# A nanobody against the helical surface of a bacteriocin immunity protein

This site on a bacteriocin immunity protein from Lacticaseibacillus posed a problem of mixed chemistry. Its helices displayed carboxylates, amides and a histidine beside tyrosines and aliphatic side chains. A binder had to cover the nonpolar surface while compensating the polar groups for the water it displaced. All structures and outcomes described here were predicted by computation, and none was measured.

Target sequence: MDISKKLSEQQQSVSDLIHELYNCLAQADDPKTKDIRESLMRAYQHIGQRDPVVVANKLANYLHFTGYNEKIKFTESELELITQISQIGQHAGLNGSYRAWYGDKSQF

Starting nanobody: QVQLVESGGALVQPGGSLRLSCAASGRTFGISSMRWYRQAPGKEREWVAYIPKGPFPPLYEDSVKGRFTISRDDARNTVYLQMNSLKPEDTAVYYCAAVEIRRGKREIYWGQGTQVTVSS

Co-folded model of the target and the binder:
Amino acid sequence: MDISKKLSEQQQSVSDLIHELYNCLAQADDPKTKDIRESLMRAYQHIGQRDPVVVANKLANYLHFTGYNEKIKFTESELELITQISQIGQHAGLNGSYRAWYGDKSQF
Amino acid sequence: QVQLVESGGALVQPGGSLRLSCAASGRTFGISSMRWYRQAPGKEREWVAYIPKGPFPPLYEDSVKGRFTISRDDARNTVYLQMNSLKPEDTAVYYCAAVEIRRGKREIYWGQGTQVTVSS
């Protein structure tokens, strides 16, 4: 009960940030963000089977790397959402074997 | 401010169906997602269903999957919970909640609740 309840709340928080960021990017419909939008949808679809803090960590790293690599100028609102995702992801466990695959959308 | 009013709670027999409504009013433009929770007597409030804005499918707590369906009518700012195959353990006060996100900050608003009783 307690563990399941906590995961559900984290899933919902991460899902809220994913949806809002996706909707902001989709409104602009910029081809540069197509892969990011697909990665956000994929992350949402798998949120129920994965640790939401780990998803947030991988997503934040992917967004920062891909945004830089593709020279994407995120809006202030989008940057605030990315920051919130990153803050959640900073609590990913301290196991030394965890690593994000920067830029690799298949990790989602 | 967002105000939420649930309705549709009733006494139903096991195996029956019921549809709850949650009407949102006030500054509803910023609502990112809407949710249903329930609280049975003597128990903590628990999440039931989640529906976000946009093209994303809803999420459900495991014990209601396949029996409950959350949906929304954006024109009326209303969220519904269709409950089928009701069981006595579904007896609870059902609460609607809305999450607003503004500049990356989340705020949650709660309704007053509507009573669902499943009994012979």

Numbering runs sequentially along each chain and follows no antibody scheme. In the starting model, the binder's CDR1 made polar contacts with target Gln12, Asp16 and Glu20. CDR2 stretched from Gln12 across His19 and Tyr22 to Met41 and Tyr44, while CDR3 reached Ser13, Asp16, Glu20 and Glu76. Each trial was made on the working design, the best one up to that point, and judged against it.

## Trial 1: S33H

With S33H in CDR1, predicted binding was reduced. Binder Ser33 had hydrogen-bonded to target Asp16, whereas the histidine variant could not be placed reliably. A ring may have been too bulky for a position that suited a small hydroxyl, and serine stayed.

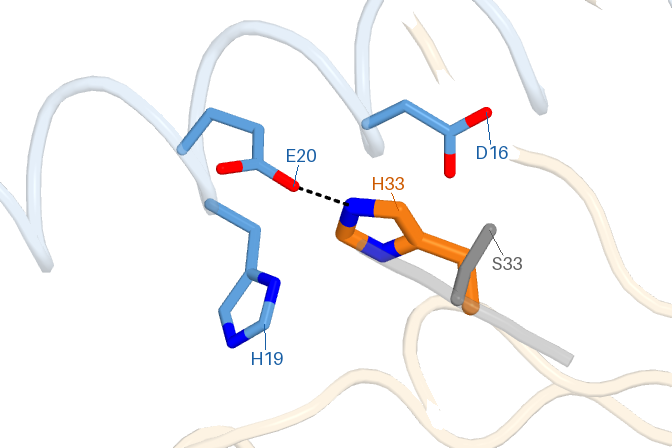
S33H beside target Asp16, His19 and Glu20, with the old side chain in gray, the new one in orange and target residues in blue. Throughout, dashed lines are the polar contacts of just the one model drawn; only those that persist from model to model count as bonds in the text.

## Trial 2: K53R

The CDR2 replacement K53R left predicted binding essentially unchanged. Binder Lys53 had hydrogen-bonded to target Asn23 through its backbone, and arginine only grazed His19 and Asn23. Exchanging one long cation for another apparently offered little here, so the working design kept lysine.

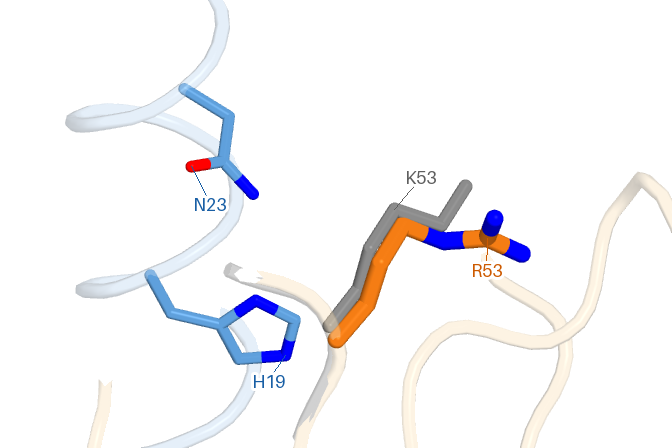
K53R with target His19 and Asn23.

## Trial 3: F56I+L59V

The modelled interface deteriorated with F56I+L59V in CDR2. Binder Phe56 had rested among target His19, Tyr22, Met41 and Tyr44, and binder Leu59 had also lain against Tyr44. The variant gave no dependable complex. Smaller, beta-branched side chains probably covered this patch less well, although the two effects could not be separated. Neither was kept.

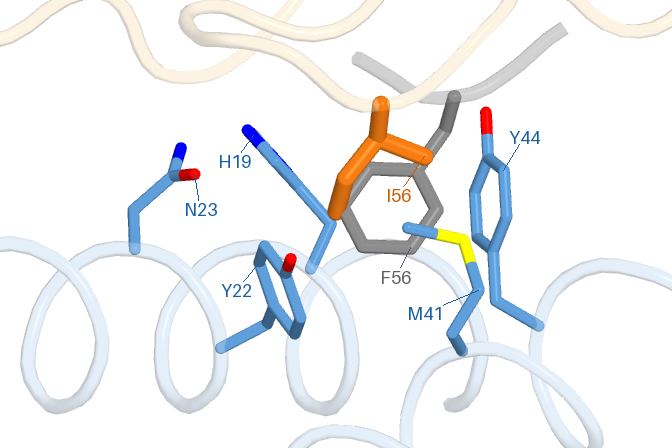
F56I among target His19, Tyr22, Met41 and Tyr44.

## Trial 4: P52T+L59V

P52T+L59V, also in CDR2, greatly reduced predicted binding and was discarded. Binder Pro52 had leaned on target His19, and binder Leu59 on target Tyr44, but the variant's placement was too uncertain to read new contacts. Losing proline may have loosened the loop. However, L59V was never tried alone, so its share of the loss remained unknown.

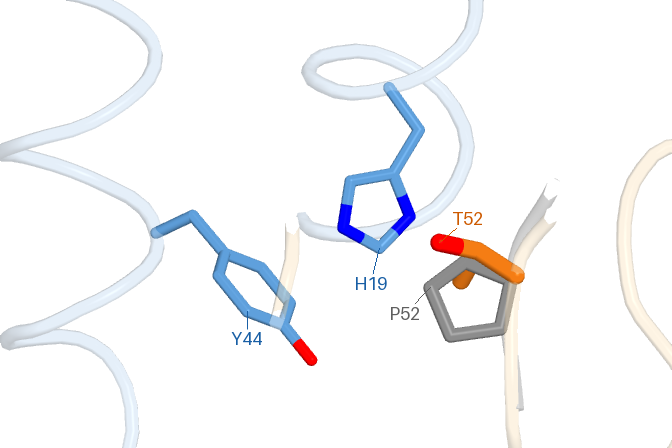
P52T laid onto the earlier design's pose, near target His19 and Tyr44.

## Trial 5: K53R+R106F

K53R+R106F improved the modelled interface, and both replacements entered the working design. At binder position 53, a backbone hydrogen bond to target Asn23 gave way to a salt bridge with Glu20. In CDR3, Arg106 had lain against target Ser13, hydrogen-bonding to it and pairing with Asp16. Phenylalanine instead settled against Ser13, Asp16 and Leu17. Binder Ser32 also gained packing against target Glu20, and binder Leu59 against target Ile47.

Since K53R alone had been neutral, R106F appeared to make the difference, perhaps with help from Arg53. Covering Leu17 may have been worth more than another salt bridge to an aspartate already paired with binder Arg35.

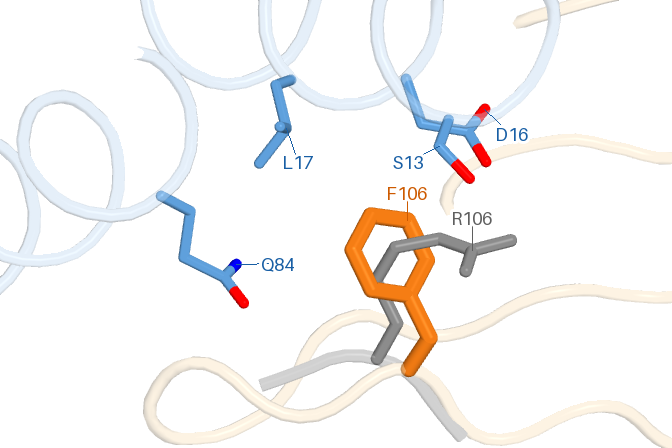
R106F with target Ser13, Asp16, Leu17 and Gln84.

## Trial 6: G54N+F56L

Predicted binding was sharply reduced by G54N+F56L, and the pair was dropped. Binder Gly54 had only brushed target Asn23, while binder Phe56 had covered target His19, Tyr22, Met41 and Tyr44. No trustworthy arrangement emerged for the variant. As in trial 3, the loss accompanied removal of the aromatic ring, but a second replacement again prevented a clean attribution.

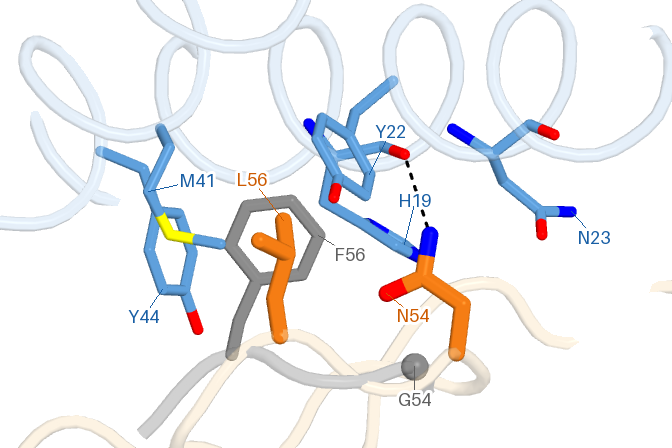
G54N+F56L near target His19, Tyr22, Asn23, Met41 and Tyr44.

## Trial 7: R103H

R103H in CDR3 made no appreciable difference to predicted binding and was not adopted. Binder Arg103 had formed a salt bridge with target Glu76 in the starting model, but in the working design it merely skimmed Glu80. Histidine found no lasting partner. There was apparently little left to lose at this position.

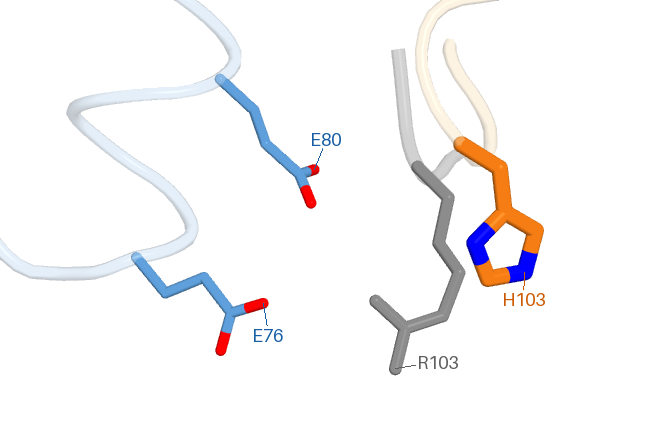
R103H with target Glu76 and Glu80.

## Trial 8: I101L

Predicted binding was improved by I101L in CDR3, which was carried forward. In the working design, Ile101 had lain against target Asp16, whereas leucine lay against Glu20. Binder Phe106 meanwhile gave up target Ser13 and gained Glu20 and Leu81. Leucine and isoleucine are isomers, so the benefit probably came from shape: moving the branch outward may have let the loop's nonpolar side chains sit better across the helices.

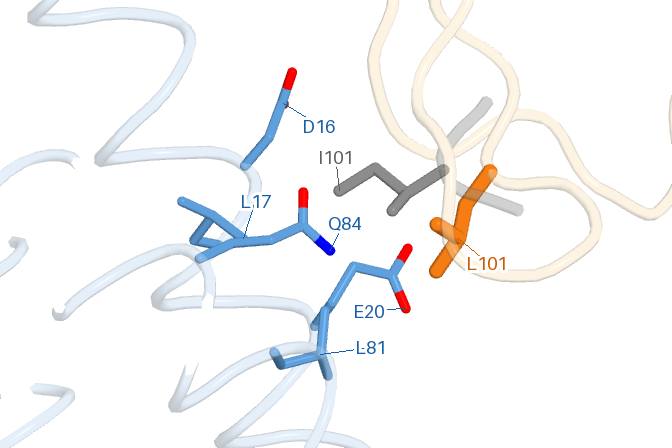
I101L with target Asp16, Leu17, Glu20, Leu81 and Gln84.

## Trial 9: P55H

After P55H in CDR2, predicted binding stayed about the same. Binder Pro55 had rested on target Tyr22, and histidine made no persistent contact. That packing therefore seemed dispensable, although proline remained in the working design.

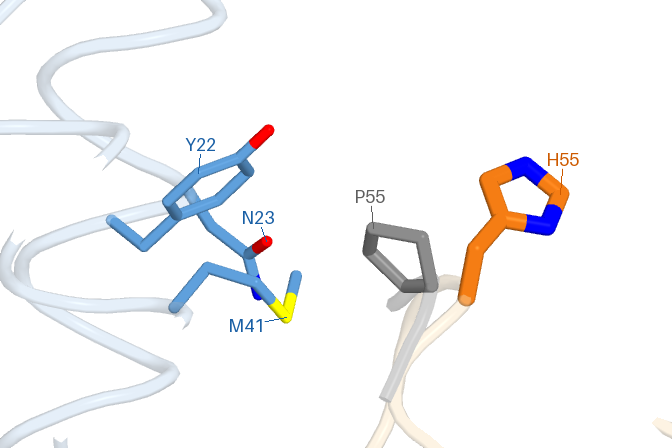
P55H near target Tyr22, Asn23 and Met41.

## Trial 10: E100D

E100D in CDR3 caused the modelled interface to deteriorate badly, and glutamate was retained. Neither side chain engaged the target consistently. Elsewhere, binder Leu59 lost target Ile47, binder Phe106 lost target Glu20, and the backbone of binder Gly104 lost its hydrogen bond to target Gln84. Binder Glu46, Trp47 and Leu101 gained packing against target Lys6, Leu7 and Asp16, respectively. Direct contacts did not explain the result, but the shorter side chain may have altered how CDR3 was supported.

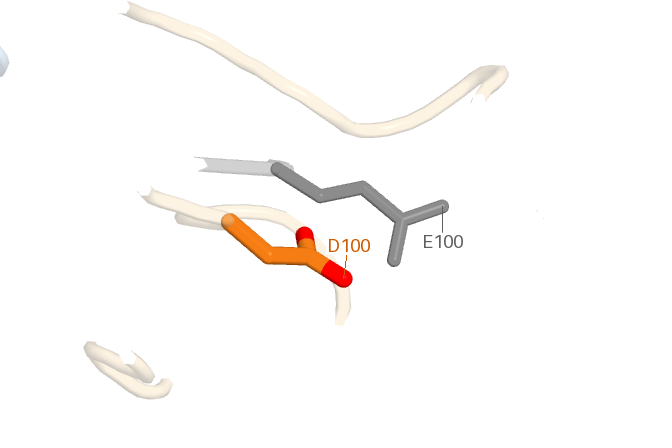
E100D, with no target residue close enough to be drawn.

## Trial 11: L59Q

With L59Q in CDR2, the modelled interface improved. Binder Leu59 had made nonpolar contacts with target Tyr44 and Ile47. Glutamine let go of Ile47 but stayed against Tyr44, and it hydrogen-bonded to Gln11, Ser15 and Tyr44. Its methylenes could preserve some packing while its amide satisfied polar groups that leucine could not, which likely explained the gain. Gln59 joined the working design.

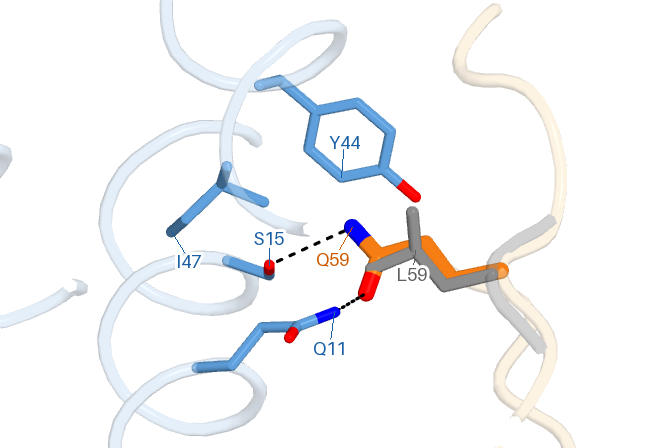
L59Q with target Gln11, Ser15, Tyr44 and Ile47.

## Trial 12: Y50R

Y50R in CDR2 reduced predicted binding and was set aside. Binder Tyr50 had fitted against target Gln12, Ser15, Asp16 and Tyr44, hydrogen-bonding to His19 and to both the backbone and side chain of Asp16. Arginine formed a salt bridge with Asp16 and hydrogen bonds to His19 and Tyr44, but retained packing only with Ser15.

Binder Pro52 also lost target Tyr44, and binder Gln59 its bond to target Gln11, despite new contacts from binder Ser32 and Glu44. Complementary charge seemed a poor substitute for the broad fit of the phenol.

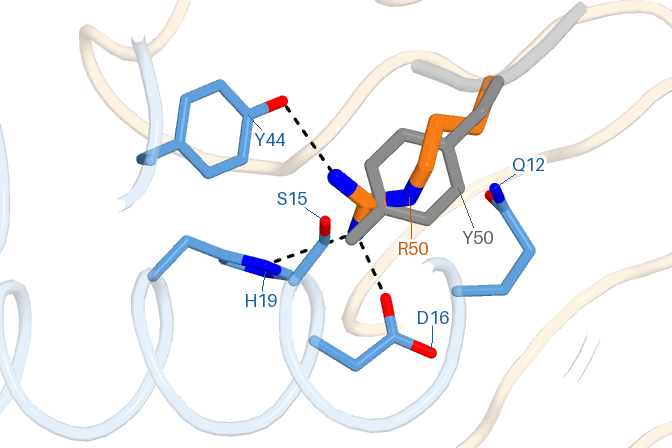
Y50R among target Gln12, Ser15, Asp16, His19 and Tyr44.

## Trial 13: R35S

The CDR1 replacement R35S severely reduced predicted binding. Binder Arg35 had run alongside target Gln12 and formed a salt bridge with Asp16, and serine maintained neither contact. The nanobody shifted, its Trp47 and Tyr50 came away from target Gln12, and its Glu44 lost a salt bridge to target Lys5. The long cation, which was retained, probably helped set the orientation of the whole binder.

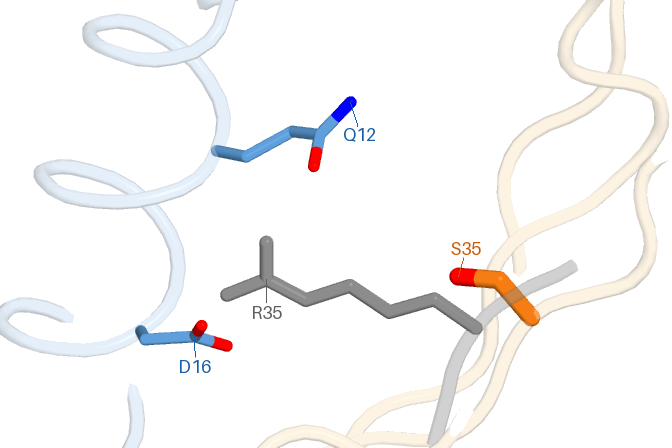
R35S with target Gln12 and Asp16.

## Trial 14: Y50N

The modelled interface deteriorated with Y50N, so tyrosine stayed. In place of its extensive packing and its bonds to target Asp16 and His19, asparagine made only glancing contact with Gln12 and Tyr44. Hydrogen bonds from binder Ser33 to target Asp16 and from binder Gln59 to target Gln11 also disappeared. Together with Y50R, this suggested that the position needed the ring's shape as well as a polar tip.

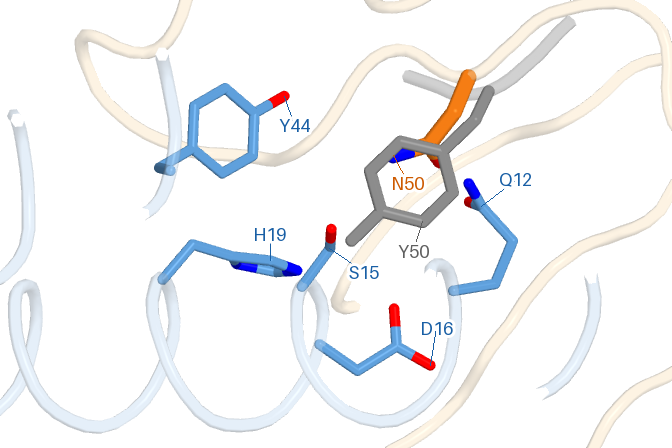
Y50N among target Gln12, Ser15, Asp16, His19 and Tyr44.

## Trial 15: G54H

Predicted binding was effectively unchanged by G54H in CDR2. Like glycine, histidine only brushed target Asn23. Target His19 gained a backbone hydrogen bond from binder Ser32 and packing from binder Arg53, without evident benefit. The position seemed to have room for a side chain, but glycine was kept.

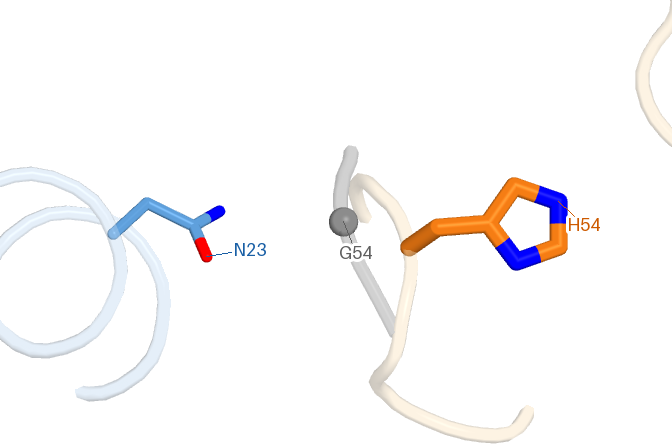
G54H beside target Asn23.

## Trial 16: F29S

F29S in CDR1 left predicted binding much as it was, and it was not carried forward. Neither phenylalanine nor serine stayed in contact with the target, consistent with a position outside the binding surface.

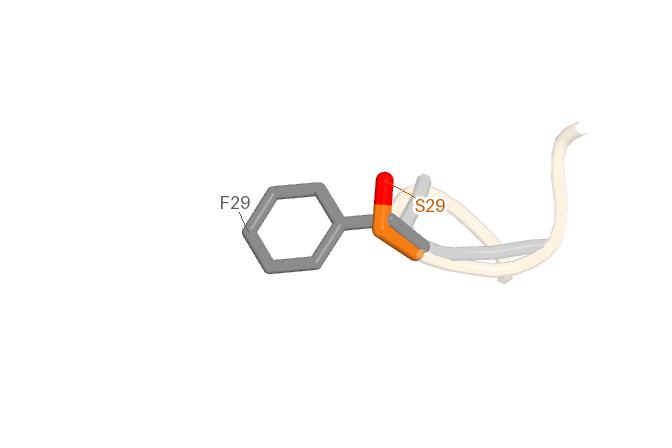
F29S, with no target residue near enough to be shown.

## Trial 17: F106W

The modelled interface held level with F106W in CDR3. Binder Phe106 had covered target Asp16, Leu17, Glu20 and Leu81. Tryptophan kept all but Leu81 and hydrogen-bonded to target Gln84, while the backbone of binder Gly104 lost its own bond to that residue. The gains and losses may have cancelled, and phenylalanine remained.

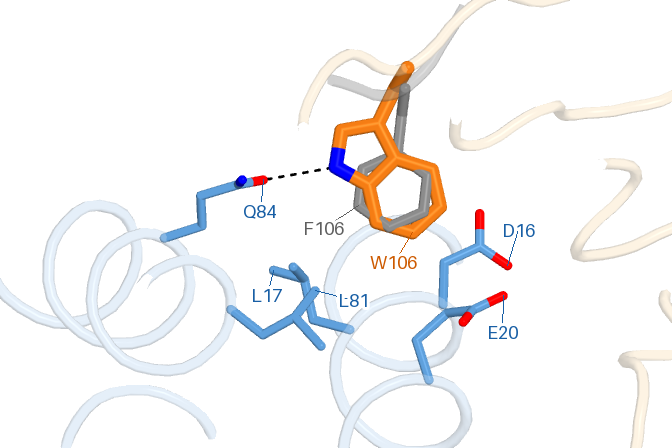
F106W with target Asp16, Leu17, Glu20, Leu81 and Gln84.

## Trial 18: Q59L+F106R

Q59L+F106R, which restored two starting residues, greatly reduced predicted binding and was rejected. Binder Leu59 still lay against target Tyr44 but lacked glutamine's hydrogen bonds to Gln11, Ser15 and Tyr44. Binder Arg106 returned to target Ser13 and the Asp16 salt bridge, giving up the ring's contacts with Leu17, Glu20 and Leu81. New contacts from binder Ser32 and Leu101 did not compensate. The result agreed with trials 5 and 11, though it did not show how much each reversal cost.

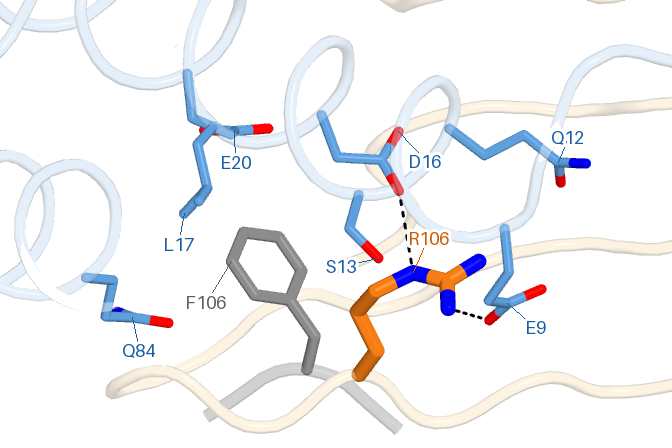
F106R with nearby target residues, including Ser13, Asp16, Leu17 and Glu20.

## Trial 19: G54Y

With G54Y in CDR2, predicted binding was about the same, and glycine stayed. Tyrosine, like glycine, scarcely reached target Asn23. Binder Ser32 and Arg53 gained the same contacts with target His19 as they had with G54H. Both rings were tolerated, probably because they remained largely outside the interface.

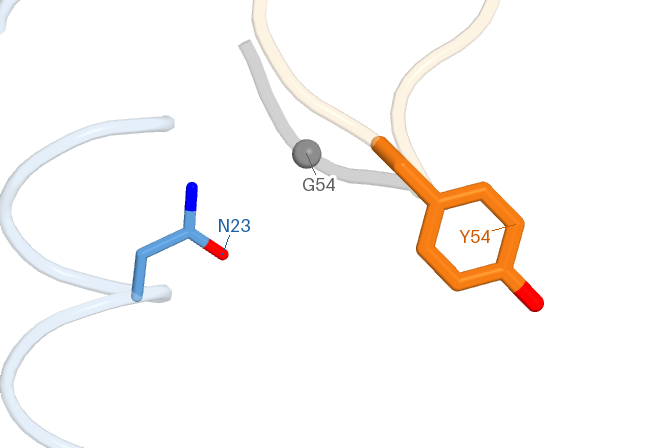
G54Y beside target Asn23.

## The final design

The best design carried K53R+L59Q+I101L+R106F. Its predicted binding was greatly improved over the start, and its interface was modelled with confidence.

Final sequence: QVQLVESGGALVQPGGSLRLSCAASGRTFGISSMRWYRQAPGKEREWVAYIPRGPFPPQYEDSVKGRFTISRDDARNTVYLQMNSLKPEDTAVYYCAAVELRRGKFEIYWGQGTQVTVSS

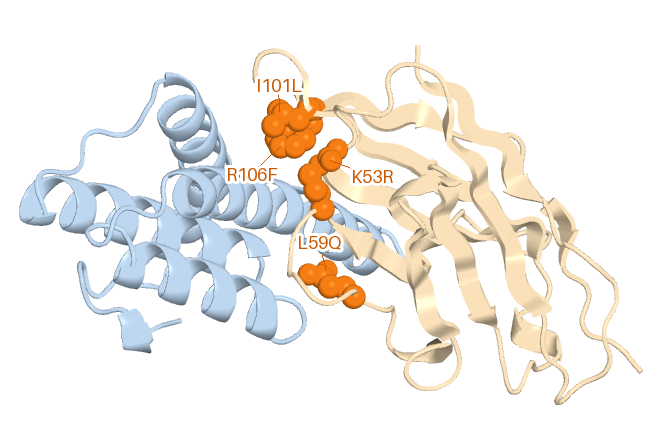
The whole final complex, with the target in pale blue, the binder in pale orange and the side chains that differ from the start as orange spheres.

## What this target wants from a binder

The predictions favored a polar centre around target Gln12, Asp16 and His19. The binder served it with a small hydroxyl at position 33, a long cation at 35 and a hydrogen-bonding aromatic ring at 50.

On one flank, they favored glutamine at binder position 59, facing target Gln11, Ser15 and Tyr44. Binder Pro52 and Phe56 covered the neighbouring ring-rich patch and seemed worth preserving, although they were replaced only in pairs with other residues. On the other flank, the models preferred leucine at binder position 101 and an aromatic residue at 106, spanning target Asp16, Leu17 and Glu20. Binder positions 29, 53, 54, 55 and 103 tolerated the single replacements tried without benefiting from them.

The predictions argued against histidine at binder position 33, short side chains at 35 or 50, and shortening Glu100, even though it had no stable partner on the target. They also argued against adding positive charge simply because the site was acidic. Arginine at binder position 50 or 106 reached target Asp16, yet the models favored designs with a well-fitted aromatic ring in both places.